Our target was RsfS from Clostridia, a ribosomal silencing factor that keeps the two ribosomal subunits from joining. The site was a largely hydrophobic stretch of beta sheet, bordered by helices and loops and edged with acidic side chains.

The target sequence: MDAMKAAKIAQEALEDKLGQDIRVLDLRGLSNIADCFVIASGNNVNHLRGMADEIVRKLTLEDVKLHHSEGYSGATWILLDFGNLLIHLFNKEQRDFYGLDHVWSDAKDVK

We began with this 79-residue minibinder: HRPVNTVKITVHPGTDSKDFAAKMLIQLGEIIAEMVNDGFLTEDQAKEMLGTIKYLIEKLDRRSGIKLTLETNFREVDQ

Co-folded model of the target and the binder:
Amino acid sequence: MDAMKAAKIAQEALEDKLGQDIRVLDLRGLSNIADCFVIASGNNVNHLRGMADEIVRKLTLEDVKLHHSEGYSGATWILLDFGNLLIHLFNKEQRDFYGLDHVWSDAKDVK
Amino acid sequence: HRPVNTVKITVHPGTDSKDFAAKMLIQLGEIIAEMVNDGFLTEDQAKEMLGTIKYLIEKLDRRSGIKLTLETNFREVDQ
């Protein structure tokens, strides 16, 4: 599945779980680490884990398998690696206070 | 005068340092150190976030041949 199509499914999962500050970033031409990032915020550990679980559930139904995950236990920053799509879920307070969005400011939002 | 806790990500000689993900990881490492020094992260949370950084460094190498080194210096906290 194309990474941008998988990103739209992930965005829907995040919307269903009331994820905040959702961004879909196109990395093509900027880095080969992935084709796309999806970034969102959650309020607490349970919210972040619930968003991660829903993304994995929806993408698995479309035969898009999770390759690797980091940070699920501490849920300050959860990474879900689907190959050409990387999902980044952050605690909202820390994302906002430390201005994390500036580190990907060169990437274009996908609309 | 040195920071109490540091996170340092360096680019190997001859590696493309302009890569978006490489620049992002360098900046995220600096922010993680700032969070720890400000008391916003526990040591366990920082260790977990640094594990995420290490995974992404390894992925970038696999996908692009871009080589980054992660060095950390966390002081033992008195109880």

Two binder helices covered the site. The first ran from target L30 and W104 toward Y98, while the second crossed the sheet over target W77, L79 and D81. Each candidate was made from the best design so far, the parent, and compared with it. All structures and binding effects here were computed, and none was tested by experiment.

## Candidate 1

With T to S at position 15, in a binder loop, predicted affinity rose. Neither side chain made steady contact with the target, so the contacts did not explain the gain. This candidate became the parent.

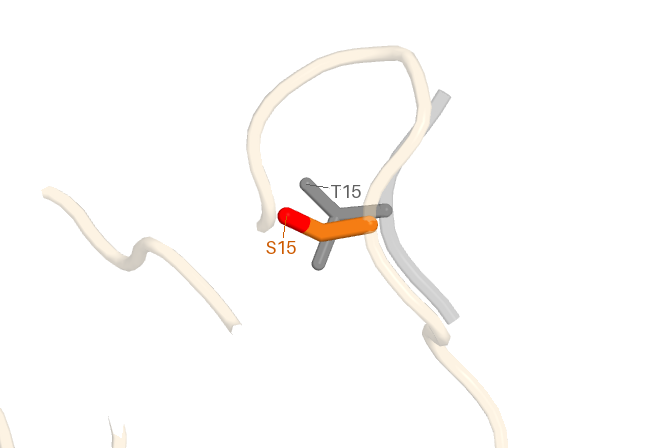
T to S at position 15, old side chain gray and new orange; target residues, blue in close-ups, were too distant to draw. Only one of the repeated predictions is pictured each time, with dashes for its possible hydrogen bonds; the text counts only contacts that most of the models share.

## Candidate 2

A to V at position 22, in the first helix, was predicted to be neutral. The added bulk sat where neither residue steadily touched the target, and the parent stayed.

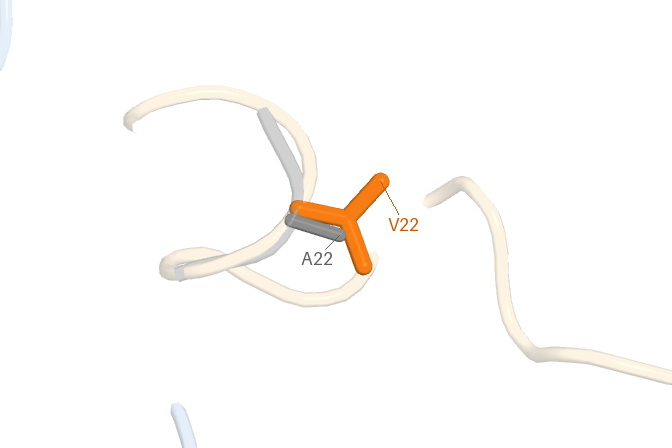
A to V at position 22, with no target residue close enough to show.

## Candidate 3

In the second helix, T to V at position 52 left predicted affinity about level. Valine swapped a hydroxyl for a methyl and still rested against target E70, W77 and L79, suggesting that the hydroxyl was dispensable. T52 was retained.

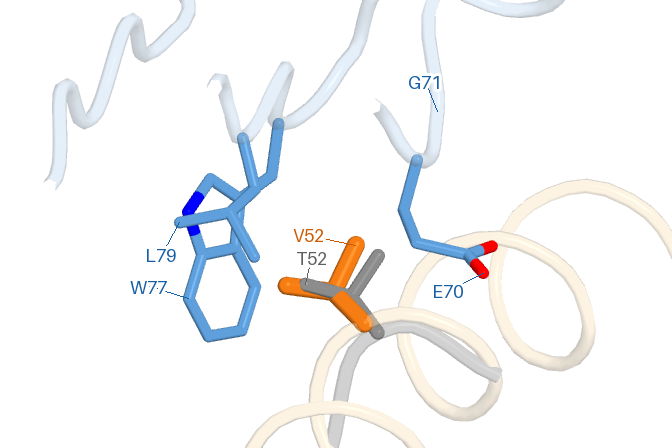
T to V at position 52, beside target E70, W77 and L79.

## Candidate 4

D to L at position 38, in the first helix, was computed to make little difference. A hydrogen bond to target Y98 disappeared, while binder M35 reached target Q94. Perhaps the bond was worth little, or the new contact compensated. The parent stood.

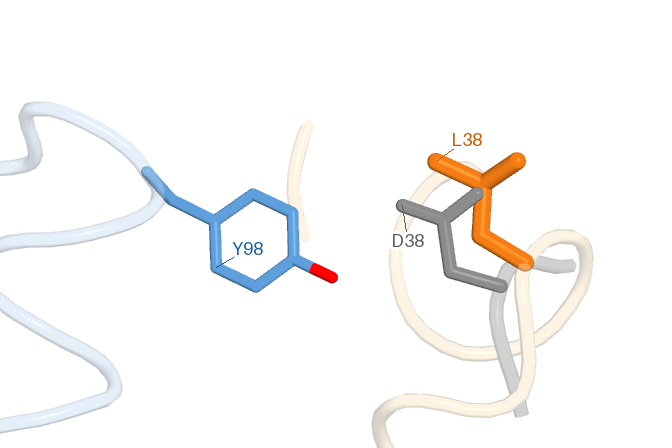
D to L at position 38, with target Y98.

## Candidate 5

Together, F to M at position 20, A to R at position 21 and S to R at position 64 were predicted to diminish binding. The arginines, one on each helix, formed salt bridges with target D35. But methionine gave up the phenylalanine's contacts with target L30 and W104, including a backbone hydrogen bond to L30, and binder D19 let go of target S31. The new bridges apparently could not cover those losses, and the set was dropped.

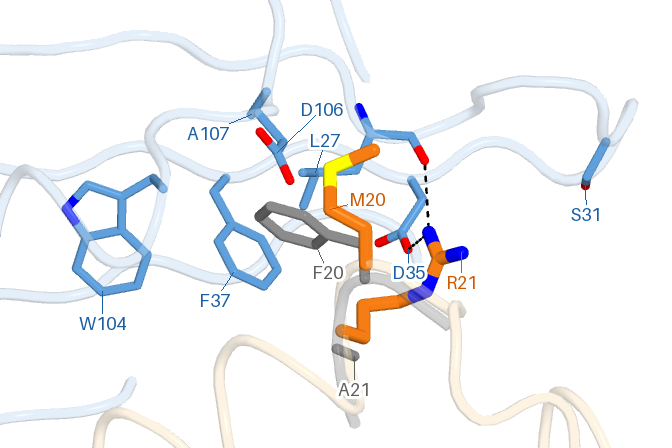
F to M at position 20 and A to R at position 21, near target L27, D35 and W104.

## Candidate 6

On its own, F to I at position 20 was expected to reduce affinity. At the start of the first helix, isoleucine preserved the backbone bond to target L30 but no longer reached L27 or W104. A shorter, branched side chain probably filled this hydrophobic patch less well, so F20 stayed.

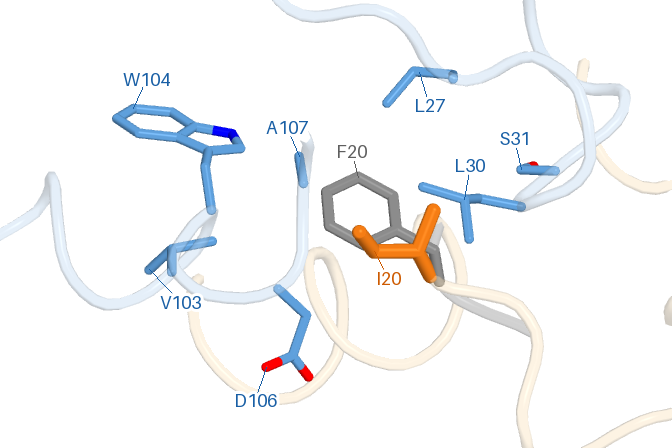
F to I at position 20, among target L27, L30 and W104.

## Candidate 7

Predicted binding hardly moved with Q to D at position 45, in the second helix. Glutamine had only grazed target T76, and aspartate merely brushed G74 and T76, so little seemed at stake. The parent was kept.

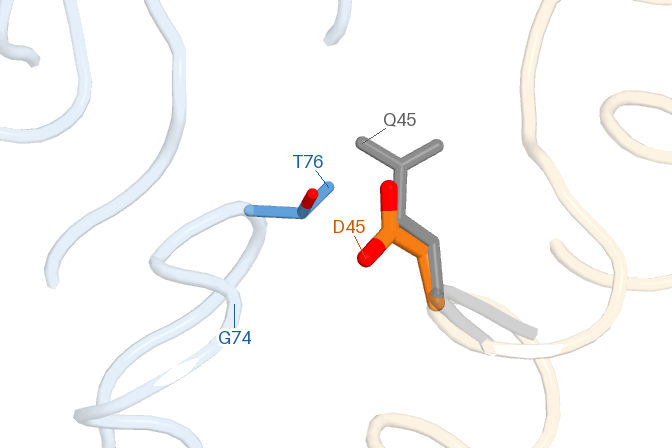
Q to D at position 45, near target G74 and T76.

## Candidate 8

M to I at position 24, E to D at position 48 and L to V at position 60 were jointly computed to be unfavorable. On the first helix, isoleucine held target V103 but lost F37 and W104. On the second, the shorter aspartate lost a hydrogen bond to the backbone of target G74, while valine still met target I33. Reduced reach may have mattered, but no single mutation could be blamed, and none was kept.

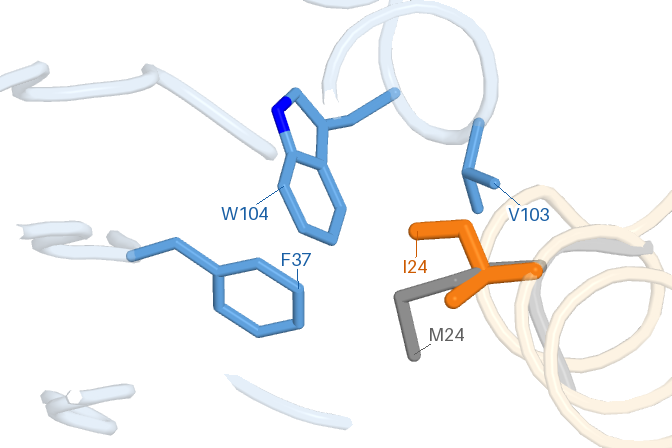
M to I at position 24, with target F37, V103 and W104.

## Candidate 9

N to L at position 5, A to Q at position 33 and F to K at position 40 were predicted to boost binding. The first two, in a strand and the first helix, had no steady target contact before or after. In the loop between the helices, K40 lay against target Y98 as phenylalanine had, and added a backbone hydrogen bond to target Q94, which binder M35 now touched too. That edge may have fitted more closely, though the contributions could not be separated. All three joined S15 in the new parent.

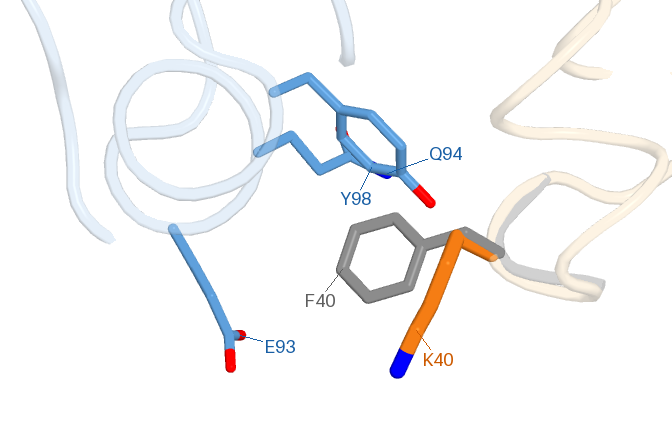
F to K at position 40, beside target E93, Q94 and Y98.

## Candidate 10

With F to V at position 20, E to H at position 48 and K to W at position 59, predicted affinity fell sharply. Of the phenylalanine's partners, valine kept only target L30, and histidine lost target G71 and G74. Tryptophan, on the second helix, found hydrophobic neighbors but forfeited lysine's salt bridge to target D81. Lost packing and lost polar bonds plausibly both counted. The parent remained.

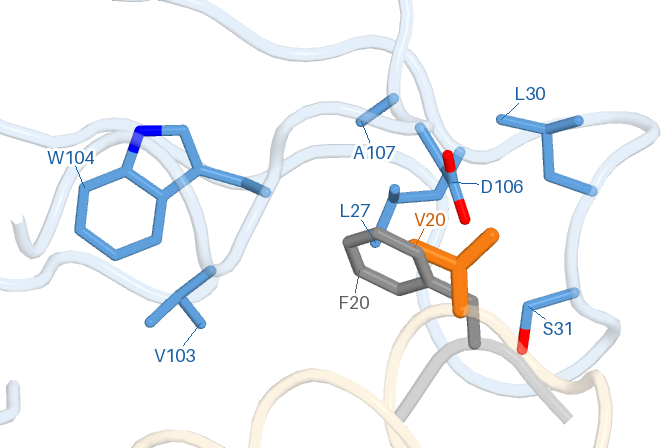
F to V at position 20, with target L27, L30 and W104.

## Candidate 11

F to Y at position 20, I to V at position 53 and Y to D at position 55 were predicted to be strongly deleterious. Y20 preserved most of the old ring's contacts, and V53 still touched target W77. On the second helix, however, D55 lost target L79 and the hydrogen bond to D81, and put negative charge beside target E70. Repulsion was a likely contributor, though binder K23 also lost its salt bridge to target D106. Nothing carried forward.

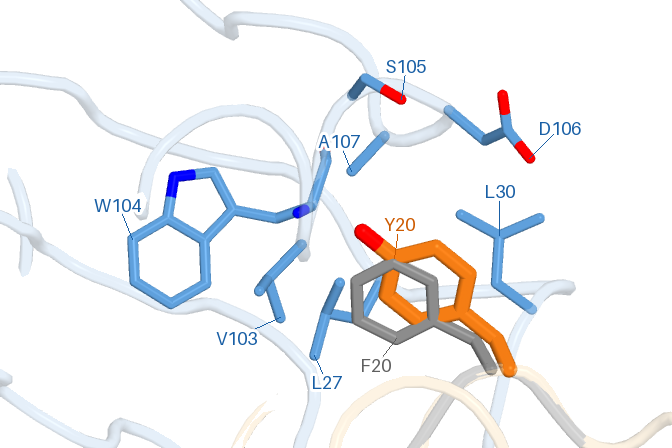
F to Y at position 20, among target L27, L30, W104 and D106.

## Candidate 12

D to K at position 19, A to Y at position 21 and E to R at position 48 were expected to reduce affinity greatly. Loop position 19 lost its hydrogen bond to target S31, and position 48 its bond to target G74. Tyrosine reached target F37, but neighboring binder F20 lost its backbone bond to target L30, hinting that this end had been unseated. The candidate was discarded.

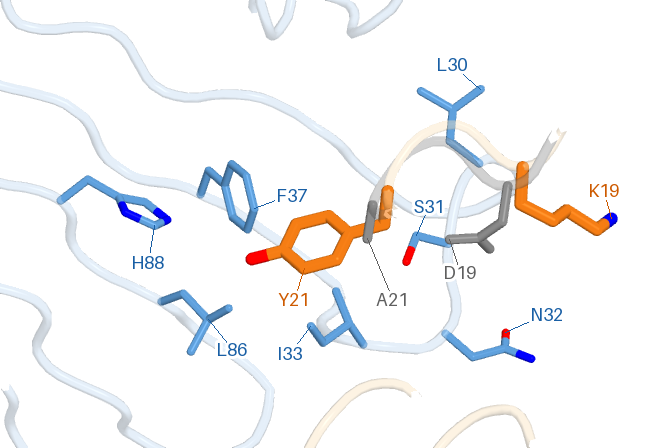
A to Y at position 21 and D to K at position 19, near target S31, I33 and F37.

## Candidate 13

M to V at position 24, Q to A at position 45 and R to K at position 63 were computed to be neutral overall. Valine lost target F37 and W104, and alanine still skimmed T76. Late in the second helix, lysine stayed against target I33 without arginine's hydrogen bonds to N32, G83 and N84. Those lost contacts seemed dispensable in this combination, but the parent was not displaced.

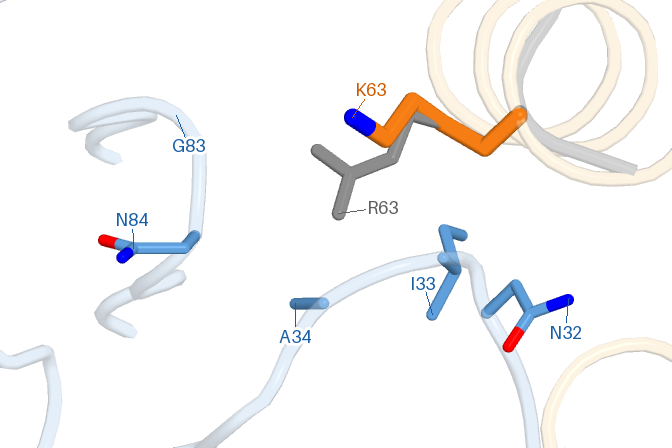
R to K at position 63, with target N32, I33, G83 and N84.

## Candidate 14

F to M at position 20, now alone, left predicted affinity essentially unchanged. Unlike in candidate 5, methionine reached target L27, L30 and W104 together and kept the backbone bond to L30. A long, flexible hydrophobic chain could apparently stand in for the ring, although F20 remained in the parent.

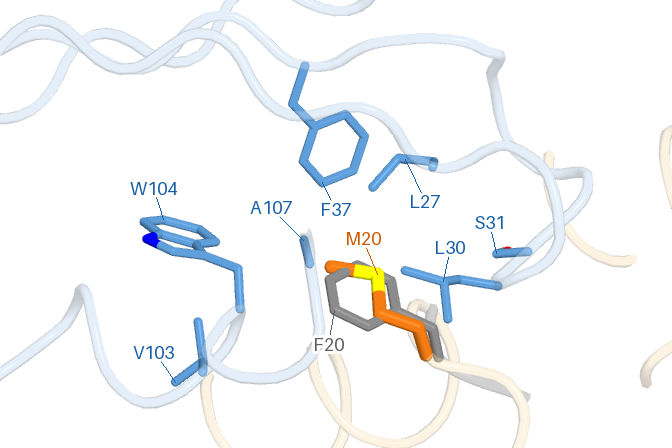
F to M at position 20, among target L27, L30, F37 and W104.

## Candidate 15

Combining F to K at position 20, I to F at position 53 and R to M at position 63 made predicted affinity fall steeply. K20 paired with target D106, but binder K23 lost that same partner, and position 20 no longer touched target L27 or W104. F53 kept target W77, while M63 lacked arginine's hydrogen bonds. Charge was probably a poor substitute for the ring at position 20, though this was not isolated. The parent held.

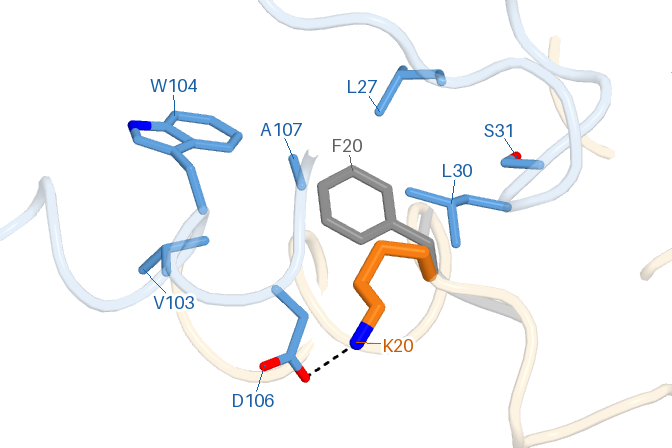
F to K at position 20, with target L30, W104 and D106.

## Candidate 16

F to W at position 20, I to K at position 53 and R to E at position 63 were computed to be highly unfavorable. Tryptophan still covered the hydrophobic patch, but lysine scarcely reached target W77, against which isoleucine had rested. Glutamate lost arginine's hydrogen bonds, and the bridge from binder K23 to target D106 broke. Any of these changes could have contributed, and the set was rejected.

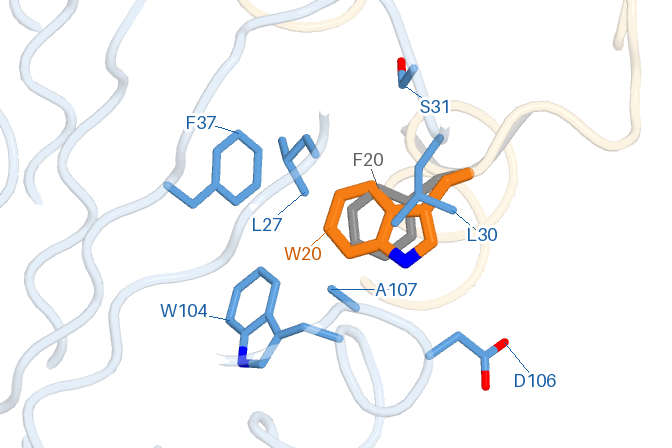
F to W at position 20, among target L27, L30, F37 and W104.

## Candidate 17

A to V at position 21, M to A at position 35 and M to K at position 49 had little net effect on predicted binding. Valine added target S31, and alanine lost target Q94. From the second helix, lysine lay along target W77 as methionine had and hydrogen-bonded to T76 and Q94, perhaps offsetting bonds lost by binder D38 and K40. The parent was unchanged.

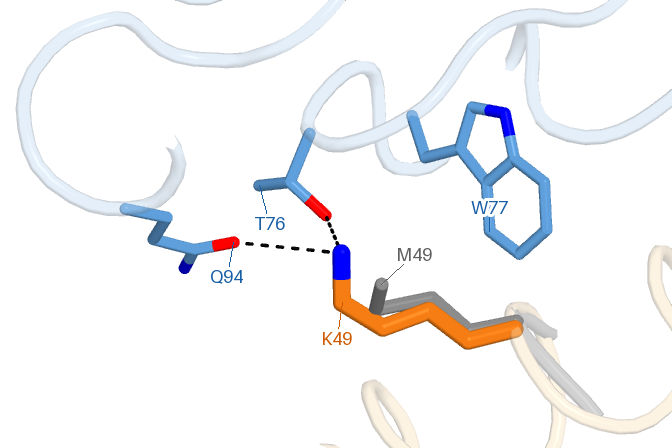
M to K at position 49, beside target T76, W77 and Q94.

## Candidate 18

Y to E at position 55, L to P at position 56 and K to M at position 59 were predicted to diminish binding severely. Glutamate brought like charge near target E70, and methionine could not form lysine's salt bridge with target D81. Proline lost leucine's contact with target W77 and may have distorted the second helix. None of these mutations was adopted.

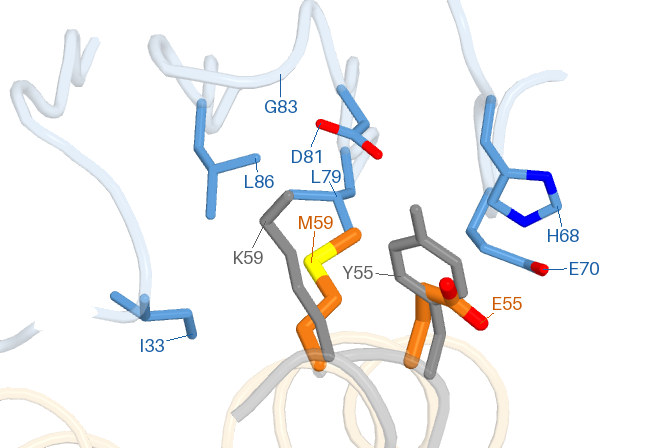
Y to E at position 55 and K to M at position 59, near target H68, E70, L79 and D81.

## The resulting design

The best design was candidate 9, carrying L5, S15, Q33 and K40. Its predicted binding was far better than that of the starting design, and its interface was modeled with confidence.

Its sequence: HRPVLTVKITVHPGSDSKDFAAKMLIQLGEIIQEMVNDGKLTEDQAKEMLGTIKYLIEKLDRRSGIKLTLETNFREVDQ

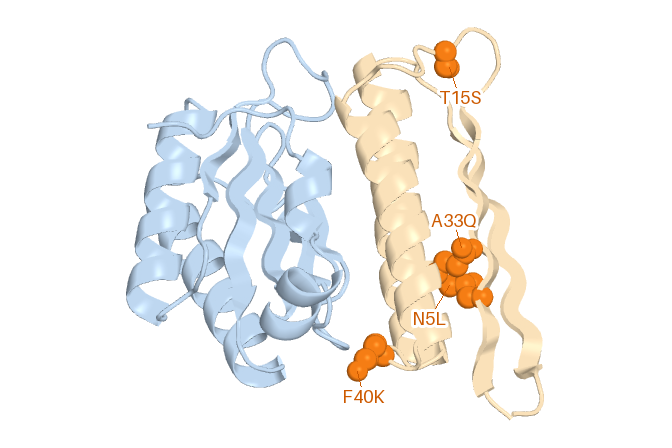
The final complex, target pale blue and binder pale orange, with side chains that differ from the start as orange spheres.

So what did this target want? At binder position 20, the predictions favored phenylalanine or methionine, hydrophobic and long enough to reach target L27 and W104, with a backbone bond to L30. In the best model, binder M24, L28, I31, M49, I53 and L56 extended that nonpolar surface around target W77, L100 and V103. By the acidic target residues E70 and D81, the predictions favored keeping aromatic Y55 and positive K59 on the binder. They also favored binder D19 and E48 for bonding to the flanking target loops, and a backbone bond from position 40 to target Q94, although all these polar preferences came from combined mutations.

Binder positions 22, 38, 45 and 52 tolerated the substitutions tried. The predictions argued against a short, branched side chain at position 20 and, less directly, against charge at 20 or 53, an acid at 55, and proline at 56.